# Mutating a helical minibinder against an MmcQ/YjbR family protein

The target was an MmcQ/YjbR family DNA-binding protein from Pseudomonadota: MSIVDDIKDRANQYADVEQGQSCSQTSFKTNKKAFLFIGEQGGRHKAMFKLSASKAEAIELAKAEPKNYQAGSGAWVTARFSDEEPMPTKRWQIWLEESYSLSAKK

The starting design was a minibinder of 79 residues: VRAKFLKVLRAIRNLTPDQQRFYESELYKLWRKYEREMEAVKGSSKKERREVEEHMLDMLALVETMVQNQLTENRAAAQ

Modelled complex:
Amino acid sequence: MSIVDDIKDRANQYADVEQGQSCSQTSFKTNKKAFLFIGEQGGRHKAMFKLSASKAEAIELAKAEPKNYQAGSGAWVTARFSDEEPMPTKRWQIWLEESYSLSAKK
Amino acid sequence: VRAKFLKVLRAIRNLTPDQQRFYESELYKLWRKYEREMEAVKGSSKKERREVEEHMLDMLALVETMVQNQLTENRAAAQ
Repeated sequence: MSIVDDIKDRANQYADVEQGQSCSQTSFKTNKKAFLFIGEQGGRHKAMFKLSASKAEAIELAKAEPKNYQAGSGAWVTARFSDEEPMPTKRWQIWLEESYSLSAKK
Repeated sequence: VRAKFLKVLRAIRNLTPDQQRFYESELYKLWRKYEREMEAVKGSSKKERREVEEHMLDMLALVETMVQNQLTENRAAAQ
């Protein structure tokens, strides 16, 4: 079972989640707001998360590991990884939970 | 909202022609939806109108992120 399957499975376990396709990626939405995009780009898996509390961590990761993390001025942060070099499990779990919580509000 | 839309449109111009066509199409679909939603809340409270605007800003930020991701991949491929 790949890390992509693990992330998708966890996303589907949240309440009121709608899965779809957007921009050649699998999208996950709650309250009509997206909280995860996951797919393939450049021969690797790519996941996008909406962050607030973890945004500072993501900015530092983008500096330290610019091939693996990309963070702009907005809330969306991108992680690139593979089955051979995955995101740390605790990190994607925390980021996914945060992203879901932001979209589930109101 | 218009200023952010134009910023994203400018960023799209750094992509390949095929990528520009794709992201411009997605961006203009968002703009048309935003126009419809704003018309629907034209007579509504300031809060309701602000919520439509904030959602559009969130969607524009998402497209901008996708465009920057694509640009990163294009630059890596050129290396």

Nothing was measured in a laboratory; all structures and binding outcomes here were computed.

The binder lay with helix 3 across the target's strands. In the middle, its L62, T65 and M66 covered a hydrophobic patch formed by target F37, M48 and W76. Salt bridges flanked this patch, joining binder D58 to target K50 and binder E73 to target R80. Binder N69 hydrogen-bonded to target T78 and R80, while F22 reached from helix 2 to target C23.

Each step mutated the template, meaning the best design so far.

## Step 1: M66L

M66L was predicted to bind worse than the starting design. The methionine on helix 3 had touched target C23, F37 and M48; leucine kept C23 and M48 but exchanged F37 for Q25. A long, flexible side chain may reach the aromatic ring more easily than a branched one. The template kept M66.

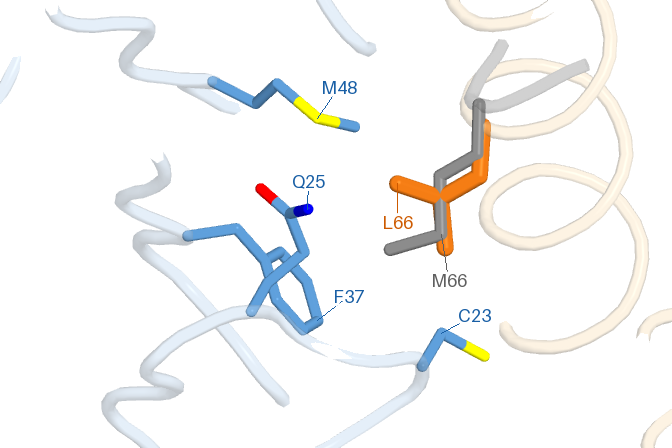
M66L near target C23, Q25, F37 and M48, with the old side chain in gray, the new one in orange and target residues in blue. In every panel, a dashed line is a polar contact in that particular model; the text goes by what most predictions agree on, which may be fewer bonds.

## Step 2: E73S

E73S came out far behind in the prediction and was dropped. Glutamate had rested against target Q41 and paired with R80, whereas the serine variant could not be placed reliably. Serine is short and neutral, so losing the salt bridge is a plausible cause.

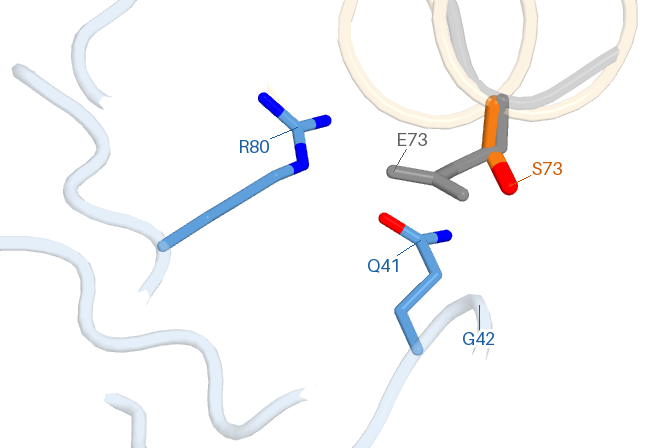
E73S laid onto the earlier design's pose, beside target Q41, G42 and R80.

## Step 3: D58S

D58S was a much poorer predicted binder, leaving the template unchanged. It removed the carboxylate that had paired with target K50, and no dependable complex emerged. Helix 3 appeared to need an acidic anchor on each side of the hydrophobic patch.

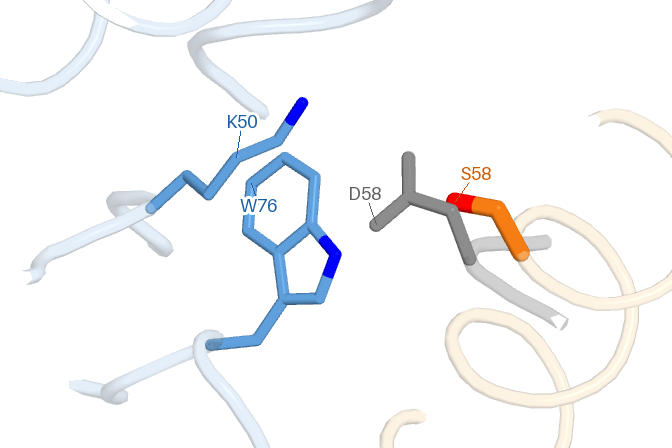
D58S with target K50 and W76.

## Step 4: E26R and L62A

Together, E26R and L62A ranked far better and gave the new template. On helix 2, arginine lay against target C23, which glutamate had only grazed. On helix 3, alanine retained leucine's contacts with target F37 and W76. Elsewhere, binder Y23 gained contact with target C23, and binder H55 met target K32 and hydrogen-bonded to the backbone of N31.

A smaller residue at position 62 may have let the helices settle closer, although this step alone could not divide the credit between the mutations.

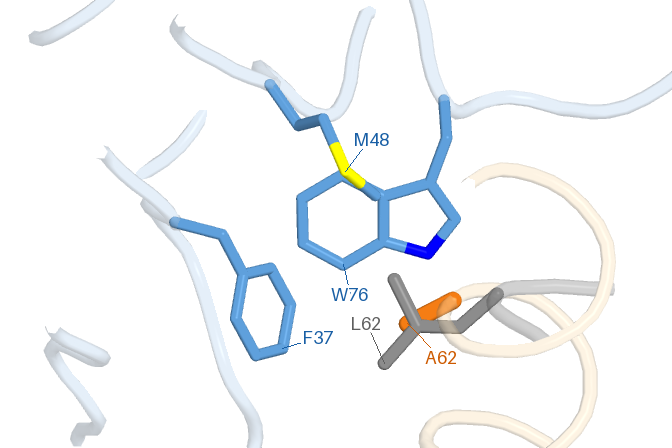
L62A with target F37, M48 and W76.

## Step 5: N69Y

With N69Y, the design was predicted to bind far worse, so N69 stayed. Asparagine had fitted against target K46 and T78, with a hydrogen bond to T78 and a backbone hydrogen bond to R80. The variant had no trustworthy placement, perhaps because tyrosine's ring was too large for this polar site.

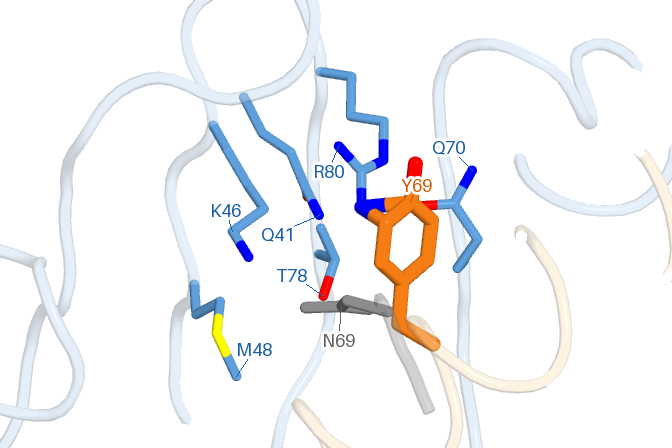
N69Y among target K46, Q70, T78 and R80.

## Step 6: Q70N

The binder mutation Q70N ranked worse and was set aside. Glutamine had only brushed target Q41, while asparagine formed a hydrogen bond to it. The contacts do not explain the result, a reminder that an added hydrogen bond need not improve a design.

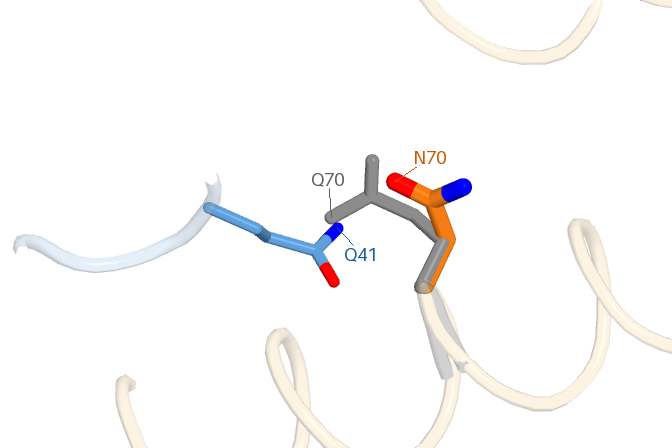
Binder Q70N beside target Q41.

## Step 7: H55Q, A62Y and N69A

Combining H55Q, A62Y and N69A put the design far behind in the prediction, and none was kept. In the template, H55 had engaged target N31, K32 and K33, A62 had faced F37 and W76, and N69 had bonded to T78. The variant's position was uncertain. Crowding at 62 or lost polar contacts on either side could have been responsible.

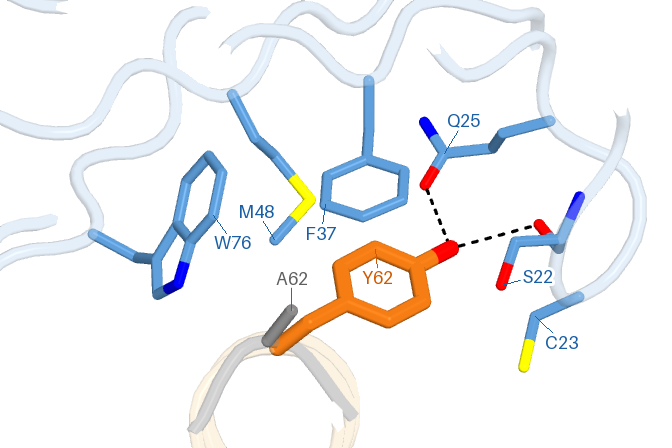
A62Y near target C23, F37, M48 and W76.

## Step 8: A61F, T65V and Q70K

A61F, T65V and Q70K produced a better predicted binder, which became the template. Valine touched target M48 and W76 as threonine had, but offered these nonpolar neighbors a methyl group in place of a hydroxyl. F61, like alanine, only skimmed target W76. K70 replaced a glancing contact with target Q41 by an approach to K46, a normally unfavorable meeting of like charges.

Binder D58 also gained contact with target K33, and M66 with target Q25. Binder N69 left target K46 and gained a hydrogen bond to target Q70. Valine offers the simplest chemical explanation, but its effect was not isolated.

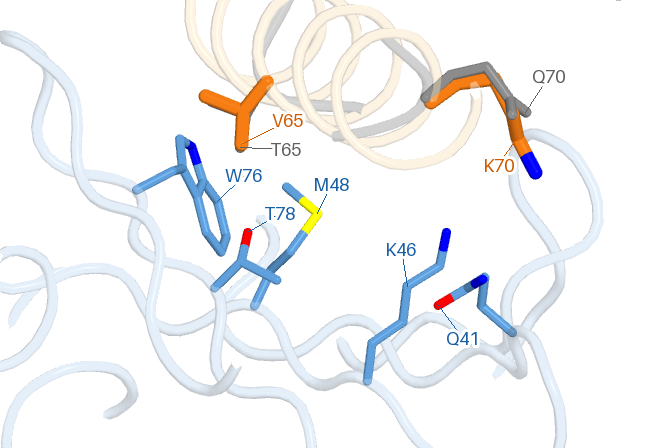
T65V and Q70K with target Q41, K46, M48, W76 and T78.

## Step 9: V63I, M66H and N69E

The variant carrying V63I, M66H and N69E ranked far worse and was discarded. V63 had scarcely reached target C23, but M66 had spanned C23, Q25, F37 and M48, and N69 had bonded to target Q70, T78 and R80. No clear binding arrangement remained. A polar ring at 66 or a longer, charged residue at 69 may have disturbed the fit.

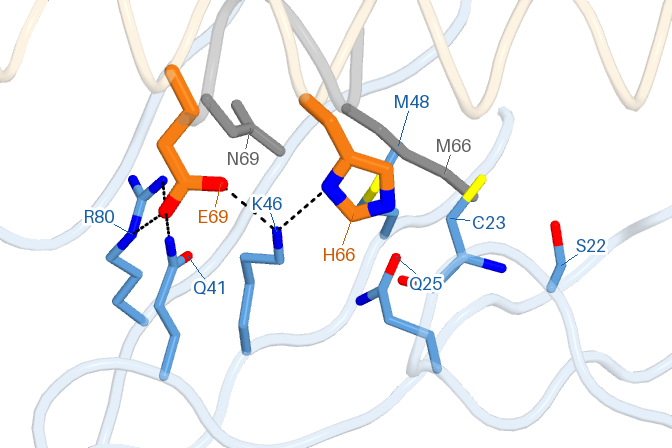
M66H and N69E near target C23, Q25, K46, M48 and R80.

## Step 10: F22A and N69H

F22A with N69H was predicted to bind much worse, and the template stood. Alanine removed the ring that had covered target C23, while histidine put a ring where asparagine had bonded to target Q70 and T78. Either could have hurt, and the modelled complex was too uncertain to say more.

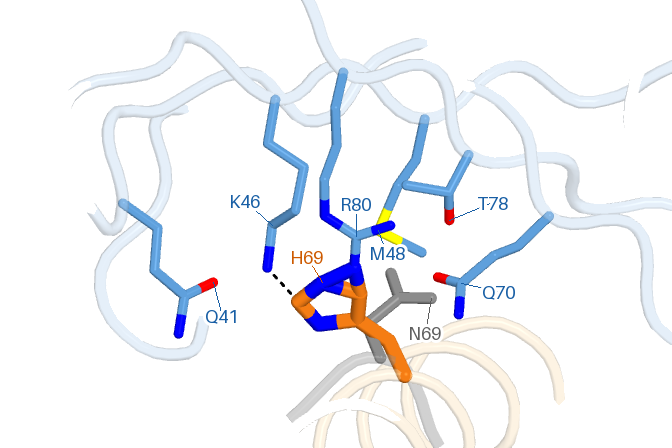
N69H among target K46, Q70, T78 and R80.

## Step 11: A62L

Restoring leucine through A62L made a far poorer predicted binder, so alanine remained. A62 had sat against target F37 and W76, and the variant found no convincing fit. Leucine had been accommodated in the starting design, but this single mutation suggested that the newer interface depended on a small residue here.

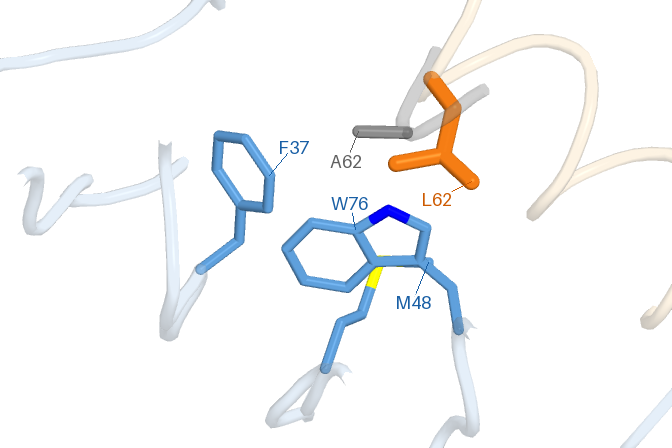
A62L with target F37, M48 and W76.

## Step 12: F22S, D58E and A62W

F22S, D58E and A62W together ranked far worse and were not adopted. F22 had contacted target C23, and D58 had touched target K33, bonded to the A34 backbone and paired with K50. The new contacts could not be established. Glutamate's extra length might have upset that network, tryptophan might have crowded target F37 and W76, and serine offered C23 little cover.

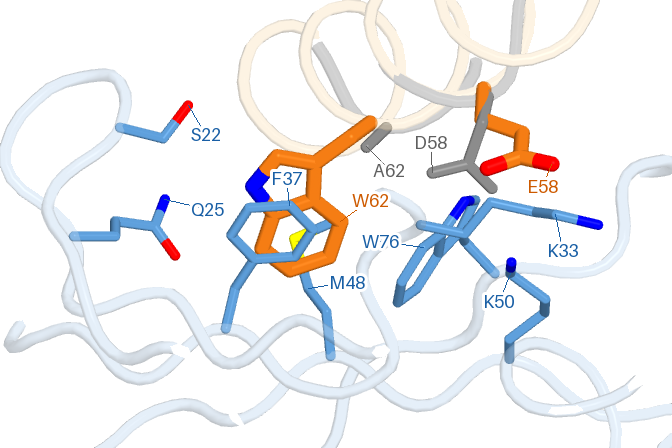
D58E and A62W laid onto the earlier design's pose, near target K33, F37, M48, K50 and W76.

## Step 13: N69Y

Applied to the current template, N69Y again came out far behind in the prediction and was rejected. Asparagine by now bonded to target Q70 as well as T78 and R80, while tyrosine left the binder without a reliable position. The intervening mutations had apparently made no room for a ring.

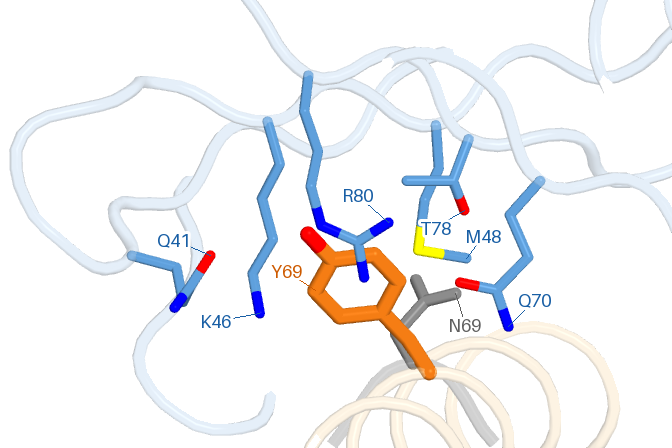
N69Y laid onto the earlier design's pose, among target K46, Q70, T78 and R80.

## Step 14: R26E

The reversion R26E was predicted to bind better and entered the template. Glutamate kept arginine's contact with target C23 and added a hydrogen bond to its backbone, a likely source of the gain. Taken with step 11, this pointed to L62A as the useful mutation in step 4. Undoing mutations singly can reveal which were merely carried along.

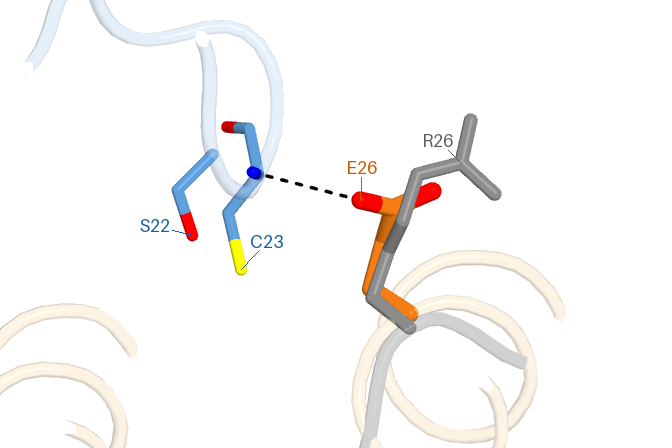
R26E beside target S22 and C23.

## Step 15: M66T

M66T ranked far worse, and methionine was retained. Its contacts with target C23, Q25, F37 and M48 gave way to an unresolved interface. Threonine is short, branched and polar, and probably covered this surface even less well than leucine had.

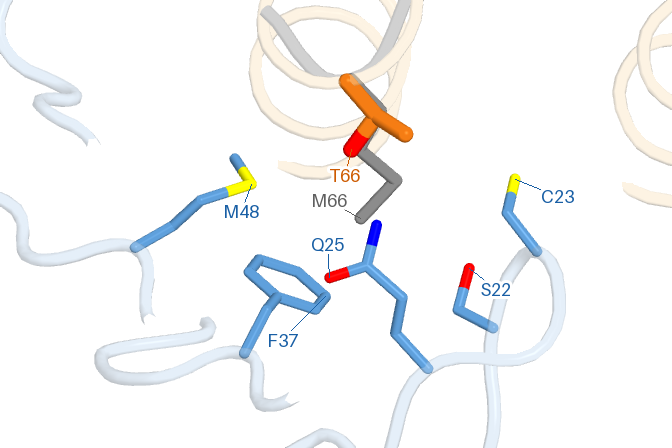
M66T laid onto the earlier design's pose, near target C23, Q25, F37 and M48.

## Step 16: F22N, F61W and K70R

F22N, F61W and K70R yielded a much poorer predicted binder and were left behind. Tryptophan lay against target G74, A75 and W76, going beyond phenylalanine's light touch, and arginine kept a positive charge near target K46. However, N22 no longer held target C23, and binder E26 lost its bond to that residue's backbone. The losses on helix 2 may have outweighed the added packing.

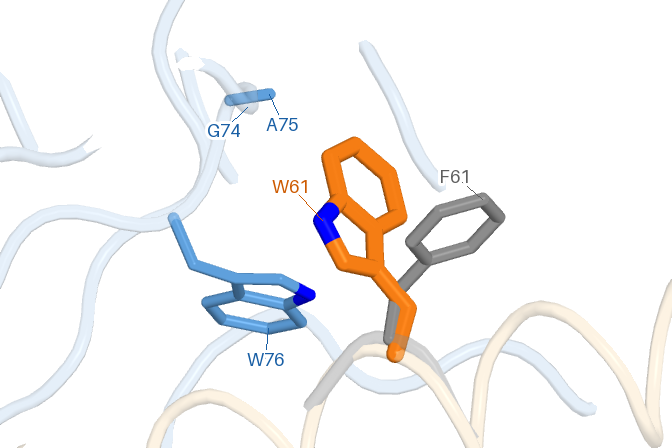
F61W with target G74, A75 and W76.

## Step 17: E24R, R50A and N69D

With E24R, R50A and N69D, the design was predicted to bind worse and did not replace the template. Binder positions 24 and 50 made no lasting target contact before or after. Aspartate preserved asparagine's hydrogen bonds and added a salt bridge to target K46, which was no longer close to binder K70.

Binder E73, however, lost its salt bridges to target K46 and R80, while gaining a bond to the G42 backbone. The new acid may have competed with E73, though indirect effects of the other mutations cannot be excluded.

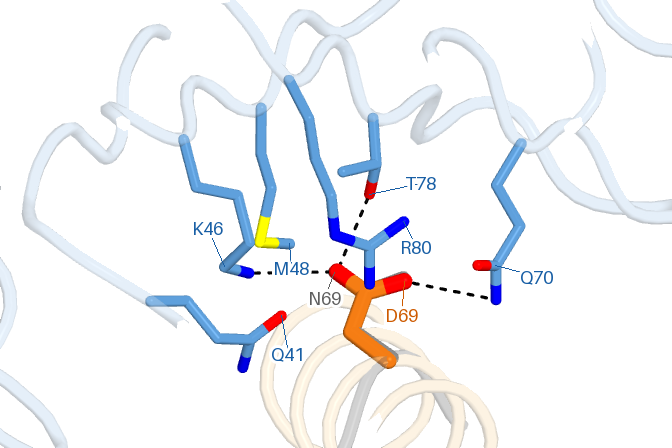
N69D among target K46, Q70, T78 and R80.

## The final design

The best design was the template from step 14: VRAKFLKVLRAIRNLTPDQQRFYESELYKLWRKYEREMEAVKGSSKKERREVEEHMLDMLFAVEVMVQNKLTENRAAAQ

It carried A61F, L62A, T65V and Q70K, ranked far better than the start, and had a confidently predicted interface.

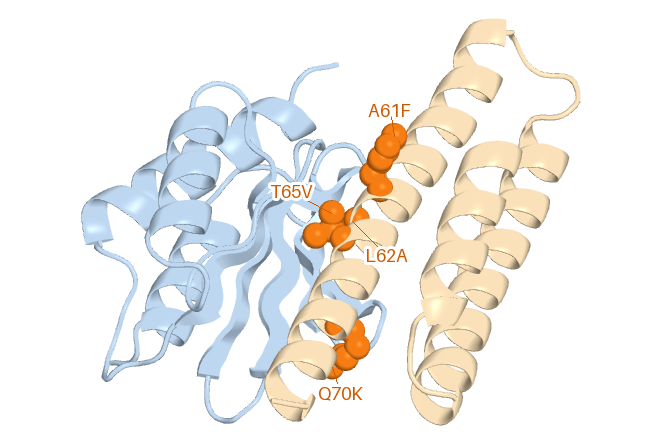
The final complex, with the target in pale blue, the binder in pale orange and side chains that differ from the start as orange spheres.

## What this target wants from a binder

Over target F37, M48 and W76, the predictions favored a hydrophobic helix face with a small alanine at binder position 62 and a long, flexible methionine at 66. V65 suited that face, though it was favored only in company with F61 and K70.

Around this center, they favored acids at 58 and 73, facing target K50 and the K46/R80 pair respectively, and a compact, neutral asparagine at 69 to bond with target Q70, T78 and R80. On helix 2, the preferred design met target C23 with aromatic F22 and Y23 and a hydrogen bond from E26.

The predictions argued against bulk at 62, shorter side chains at 66, tyrosine at 69 and removal of either acidic anchor. Other replacements of N69, and every replacement of F22, also ranked worse, but were tried only alongside other mutations.